# Side-chain changes in a minibinder against an HxlR family regulator

The target was a DNA-binding HxlR family transcriptional regulator from Actinomycetes, possibly a single domain of it. Its site was a largely helical surface with hydrophobic and charged side chains.

Target sequence: MLSGKWTAMLVRELLCGPLRFGELRAALGNPSAKTLTDRLRALEHDGVLTRTLYPEIPPRVEYELTERGRELWPVLTALHDWGVGHPRA

Starting binder, 68 residues: SEISDIESILRELSRLEEEFPDEAEPFAAFKRFLRRNSDMSGSEARRIFRLFMRMREEVLEYIYERRR

The two are predicted to dock like this:
């Protein structure tokens, strides 16, 4: 869809709960691992999501929206709705 | 000047609403987010504002591509 839209899609995918790296990558159309890692790192730094390591063998890593990240969803929805409805402008 | 706190970002969003009235709802939605999170540090607010503007740029690229 949008060439750079996977940031918004990443937040959308996490609304229903935590996901692993591979699940996110598949949902975004298989961007490069580096691209997804860099985006996740930036979002973690910004306080939008957290990365949690569960001490299993092998370790399980999950990504989950913070409360602040969840509060951004209405903003992302407004952008999306405006984008798909733009022909009316 | 430098966008370093929430008030400066709110003013910029208001200017963008005036410049792009057909895009007012996304800007208004982000202003509401900032007001509900007014205890954020200026640096946190600036990072999230840059994220919002990047996502907007991605939407604009999509729109421009489809309007041709």
């Amino acid at each position: 869809m949008l060439s750079g839209k996977w940031t918004a899609m990443l937040v959308r995918e996490l609304l229903c709960g935590p996901l692993r790296f591979g699940e996110l990558r598949a949902a975004l159309g298989n961007p490069s691992a580096k691209t997804l890692t860099d985006r996740l790192r930036a979002l973690e730094h910004d306080g939008v999501l957290t990365r949690t390591l569960y001490p299993e063998i092998p370790p399980r890593v999950e990504y989950e929206l913070t409360e602040r990240g969840r509060e951004l969803w209405p903003v992302l929805t407004a952008l999306h709705d405006w984008g798909v409805g733009h022909p009316r402008a | 000047s430098e966008i370093s706190d929430i008030e400066s970002i709110l003013r910029e969003l208001s200017r963008l609403e005036e410049e792009f009235p057909d895009e007012a709802e996304p800007f208004a939605a982000f202003k509401r987010f900032l007001r509900r999170n007014s205890d954020m540090s200026g640096s946190e607010a600036r990072r999230i504002f840059r994220l919002f503007m990047r996502m907007r740029e991605e939407v604009l690229e999509y729109i421009y591509e489809r309007r041709r």

All structures and binding outcomes here were computed, and none was measured.

## L51F

Binder L51, in helix 3, rested against target L43. With L51F, predicted binding went up relative to the starting design. F51 kept that contact and reached target T7, D46, V48, L72 and L76, suggesting that the ring filled space leucine had left open. This variant became the current lead.

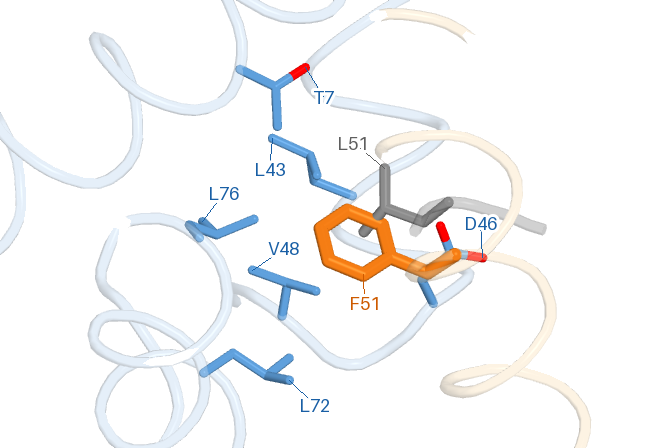
L51F beside target T7, L43, V48, L72 and L76, with the old side chain gray, the new one orange and target residues blue. The close-ups each come from a single predicted structure, whose polar contacts are dashed; a bond that most other predictions lack is treated as absent in the text.

## D22E, A29Q and N37H

Binder loop residue D22 made a backbone hydrogen bond with target W82, A29 in helix 2 touched target V75, and loop residue N37 hydrogen-bonded to target R68 and E71. Together, these changes loosened the modelled grip. E22 kept its bond and Q29 added target A78, but H37 no longer hydrogen-bonded to target R68. That loss may have mattered, though it was not isolated. The variant was dropped.

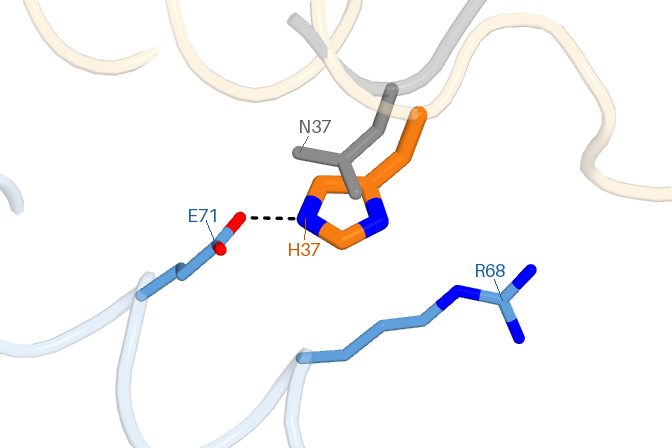
N37H with target R68 and E71.

## I48F and M55E

In binder helix 3, I48 touched target L72, and M55 lay against target T7 and L76. The pair came out a predicted winner over the current lead. F48 added target G47 and R68, while E55 hydrogen-bonded to target T7 and, along with binder E58, formed a salt bridge to target R39. Broader packing, charge pairing or both could have helped. Both changes were carried forward.

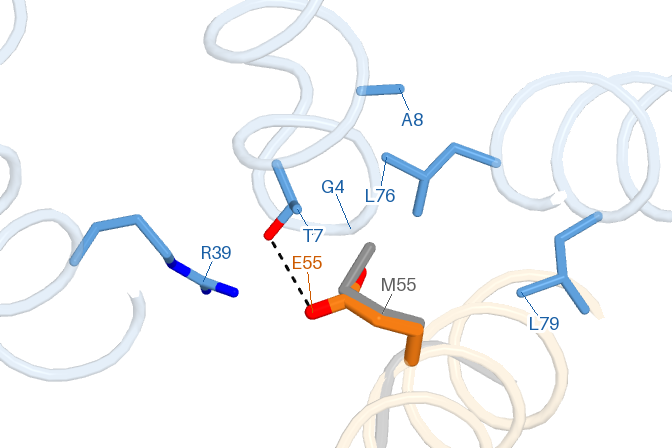
M55E near target T7, R39 and L76.

## E17K

Binder E17, in helix 1, had no lasting target contact. Judged against the current lead, the variant's computed hold was neither firmer nor looser. K17 found no partner either, probably explaining why the charge reversal was tolerated. It was not kept.

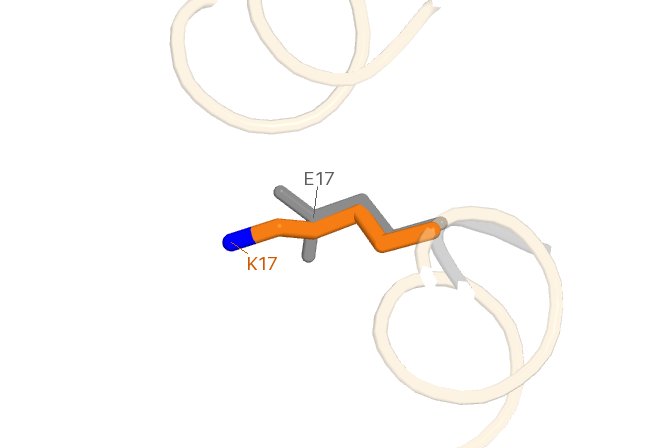
E17K, with no target residue near enough to draw.

## R36K, D39E and R67V

Binder R36 in helix 2 grazed target E71, loop residue D39 paired with target R68, and R67 in helix 3 touched target A89. These changes basically left predicted binding as it was. K36 formed a salt bridge to target E71, while E39 and V67 kept the old partners. Losses elsewhere, including binder N37's hydrogen bond to target E71, may have offset any gain. The current lead stayed.

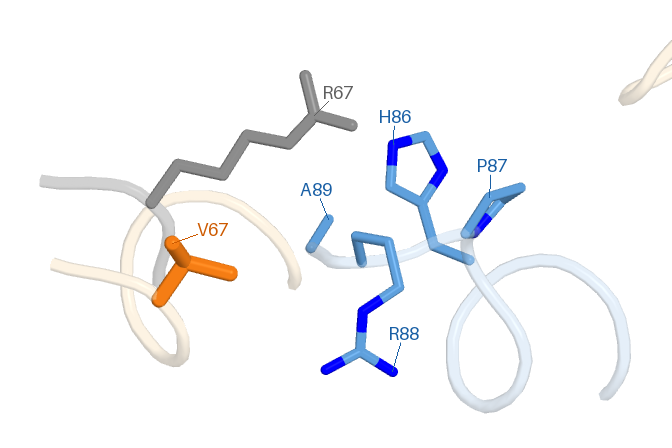
R67V beside target H86, P87, R88 and A89.

## V59L

Binder V59, in helix 3, sat against target L79 and W82. With V59L, predicted binding was flat against the current lead. Leucine added target G83, but binder I63 lost touch with target W82, possibly an even trade. Valine was retained.

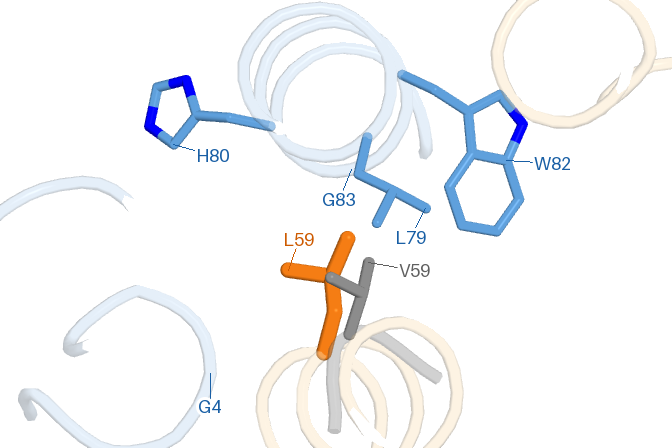
V59L near target L79, W82 and G83.

## F30I and F52D

Binder F30 in helix 2 touched target V75, and F52 in helix 3 covered target V75 and L79. The changes greatly loosened the predicted grip. The variant could not be placed reliably, leaving its contacts unknown. Putting a carboxylate against hydrophobic side chains was a likely cost, although F30I may have contributed. Both changes were discarded.

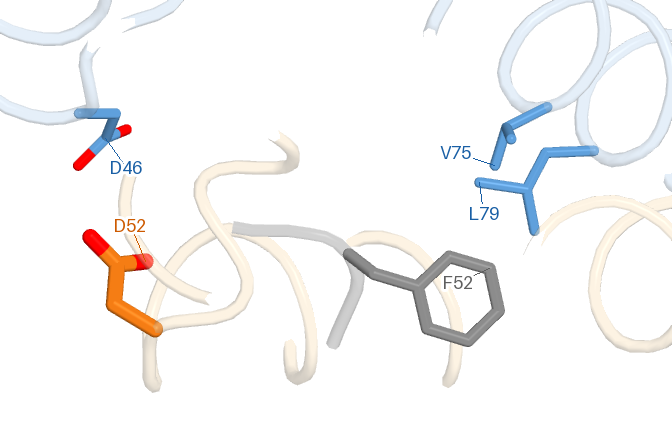
F52D laid onto the earlier design's pose, with target D46, V75 and L79.

## E44P, F48L and F51W

In binder helix 3, E44 paired with target R68, F48 touched target G47, R68 and L72, and F51 occupied the patch around target L43, V48 and L76. This set was a predicted loser by a wide margin. P44 touched target D46 but made no salt bridge, and L48 only brushed the target. W51 hydrogen-bonded to the backbone of target G4 but left target L43, D46 and V48. An oversized ring, thinner packing or proline's effect on the helix could each have been responsible. None was kept.

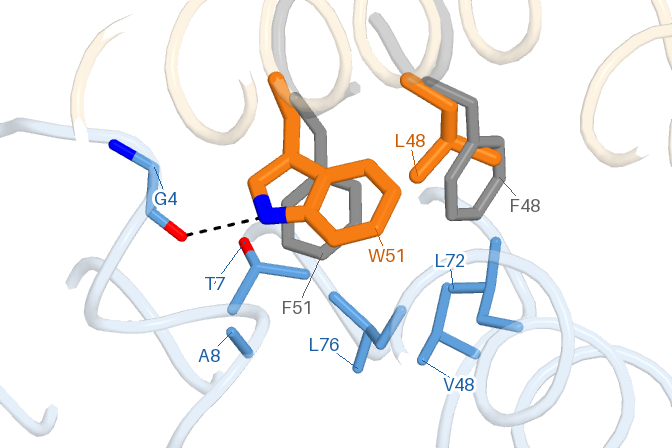
F51W and F48L near target G4, T7, V48, L72 and L76, with the old binder laid onto the new pose.

## R36K, N37I and R56L

Binder R36 skimmed target E71, N37 hydrogen-bonded to target R68 and E71, and R56 in helix 3 touched target L79. Against the current lead, the variant's computed hold was far looser. No dependable arrangement of the complex emerged. Because R36K had been tolerated in another combination, the likelier causes were N37I, which removed a hydrogen-bonding amide, and R56L. The current lead stood.

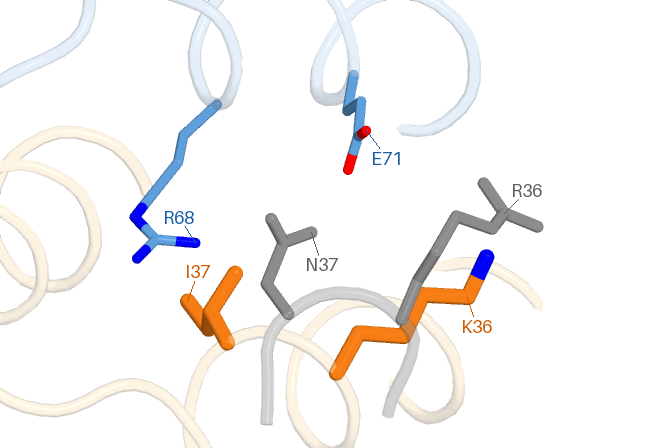
N37I and R36K laid onto the earlier design's pose, with target R68 and E71.

## F30M

Binder F30 leaned on target V75. F30M essentially left expected binding unchanged. Methionine kept that contact, suggesting that a ring was unnecessary here, and binder E55 lost its salt bridge to target R39 without evident cost. The change was not adopted.

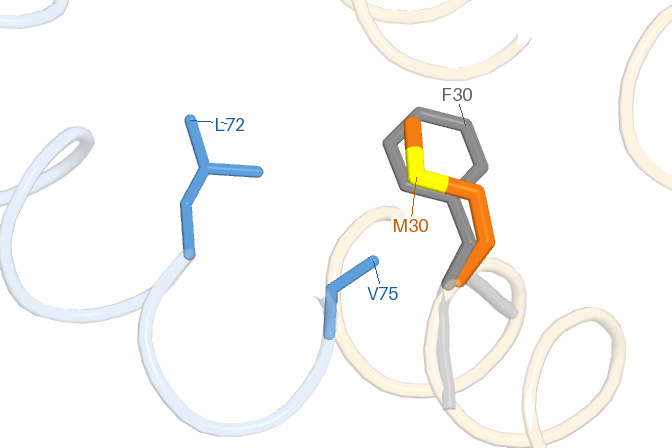
F30M with target L72 and V75.

## R36E

Binder R36 had only a glancing contact with target E71. With R36E, modelled binding stayed level with the current lead. E36 made no persistent contact, so it probably avoided the like charge on the target. Arginine stayed.

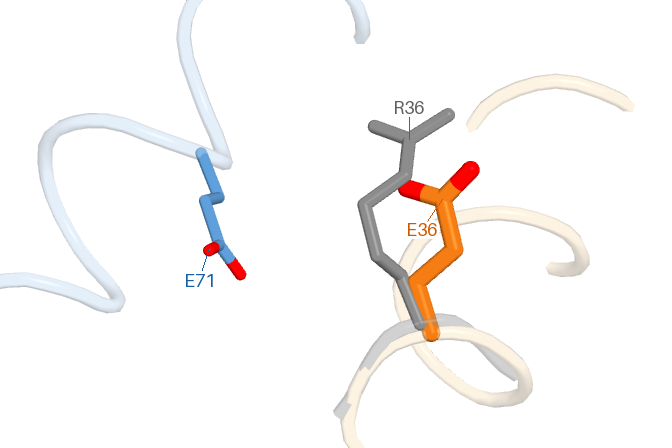
R36E near target E71.

## R36Q and N37Q

Binder R36 brushed target E71, while N37 hydrogen-bonded to target R68 and E71. Changing both to glutamine kept the predicted grip as it was. Q36 had no stable partner, but Q37 preserved both bonds, so the longer amide seemed an adequate substitute. Neither change was carried forward.

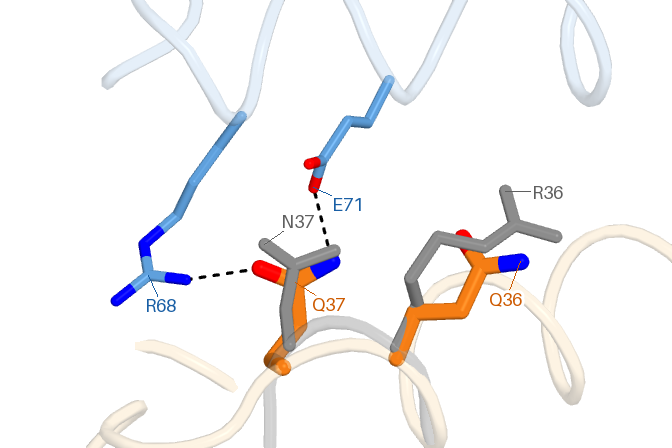
N37Q and R36Q with target R68 and E71.

## R47L

Binder R47, in helix 3, lay against target D46. R47L was a heavy loser for predicted binding. The variant had no trustworthy placement on the target. Positive charge near that aspartate may have mattered, but the modest original contact did not explain so large a drop. R47 was retained.

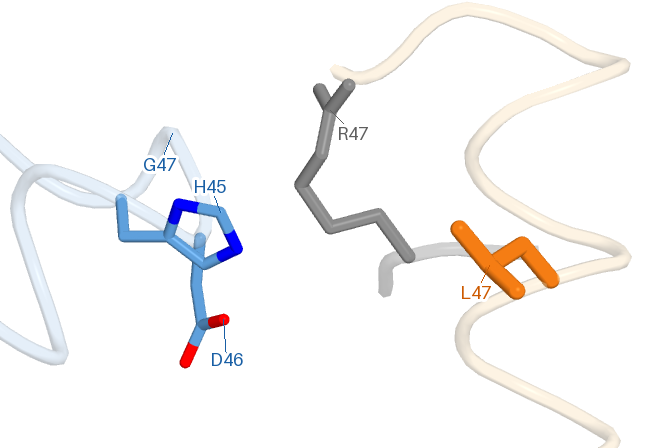
R47L laid onto the earlier design's pose, with target H45, D46 and G47.

## A29E and D39E

Binder A29 touched target V75, and D39 formed a salt bridge with target R68. The variant's modelled hold was no firmer or looser than the current lead's. E29 extended to target P74 and A78, and E39 kept the bridge. A charged side chain presumably gained little from touching nonpolar residues. The variant was set aside.

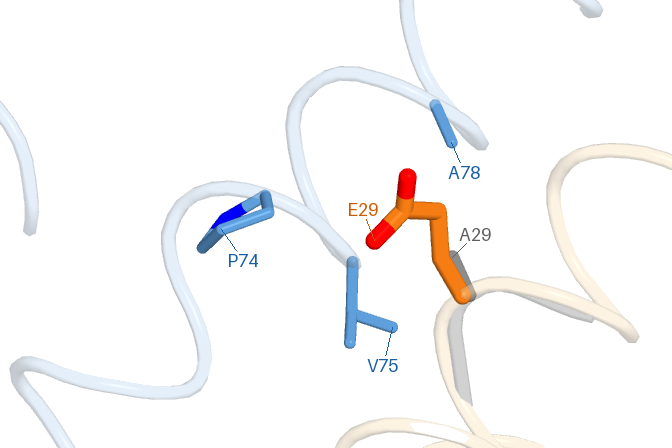
A29E beside target P74, V75 and A78.

## D22N, F30L and F51Y

Binder D22 had its backbone hydrogen bond with target W82, F30 touched target V75, and F51 nestled among target T7, L43, D46, V48, L72 and L76. What these changes did was sharply reduce predicted binding. N22 and L30 kept the old contacts, but Y51 retained only target T7 and L76, and binder N37 and D39 lost their polar links to target R68. The tyrosine hydroxyl may have suited the mostly nonpolar patch poorly, though it was not tested alone. All were dropped.

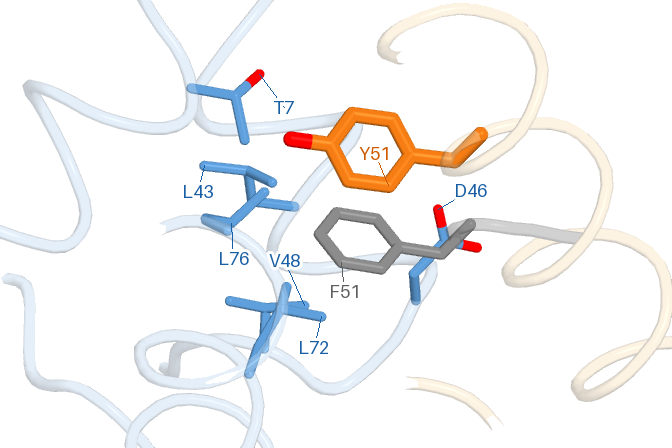
F51Y with target T7, L43, D46, V48, L72 and L76.

## E23Q, R67N and R68Q

Binder loop residue E23 touched target W82, R67 touched target A89, and the binder's own terminal R68 had no regular partner. With these changes, predicted binding rose above the current lead's. Q23 stayed on target W82 and Q68 remained free, while binder N67 and R66 gained hydrogen bonds to the backbone of target A89 and H86, respectively. Better anchoring of the target's tail was plausible, but no single change could be credited. This variant became the current lead.

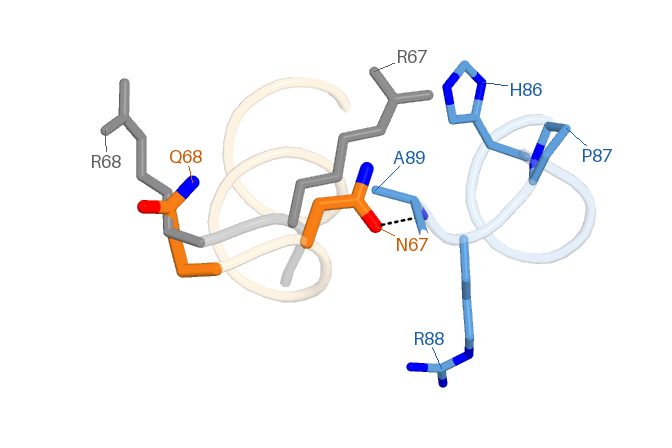
Binder R67N and R68Q beside target H86, P87, R88 and A89.

## R36Q

In the current lead, binder R36 now formed a salt bridge with target E71. R36Q left the computed grip about the same. Q36 scarcely reached that glutamate, suggesting the bridge had contributed little. The change was not kept.

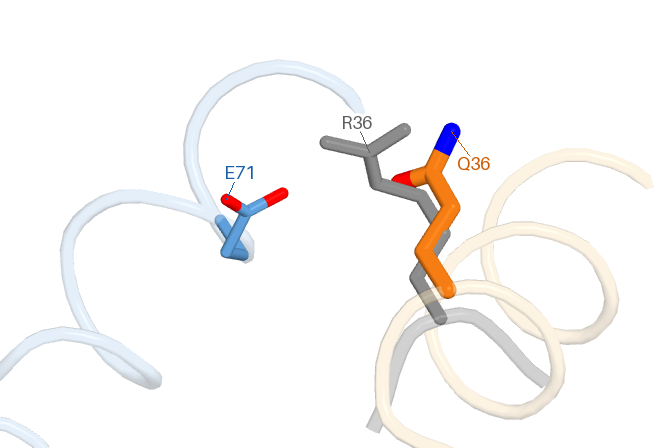
R36Q near target E71.

## The final design and what the target wanted

The best design carried E23Q, I48F, L51F, M55E, R67N and R68Q. Its predicted binding was far better than the starting design's, and its interface was modelled with confidence.

Final binder: SEISDIESILRELSRLEEEFPDQAEPFAAFKRFLRRNSDMSGSEARRFFRFFMREREEVLEYIYERNQ

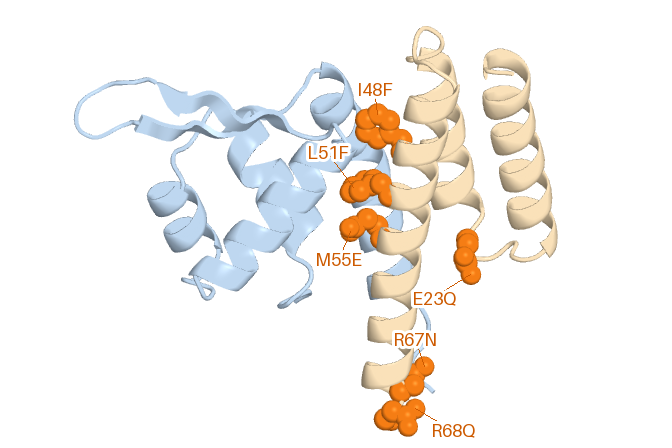
The whole final complex, with the target pale blue, the binder pale orange and side chains that differ from the start as orange spheres.

The predictions favored a hydrophobic face on binder helix 3. Phenylalanine at 51, against target L43, V48, L72 and L76, was the only improvement traced to a single change. Binder F48 and F52 flanked it, while P26, V59, L60 and I63 gathered around target W82. In helix 2, F33 covered target L72, and position 30 accepted phenylalanine or methionine against target V75.

Around that face, the favored designs had arginine at binder 47 beside target D46, an amide at 37 and acids at 39 and 44 toward target R68, and glutamates at 55 and 58 near target T7 and R39. In the best design, binder R66 and N67 also bonded to the backbone of the target's tail. Binder positions 17 and 36 were tolerant.

The predictions argued most directly against leucine at binder 47. From combined changes only, they also cautioned against tyrosine or tryptophan at 51, aspartate at 52, proline at 44, leucine at 48 or 56, and histidine or isoleucine at 37.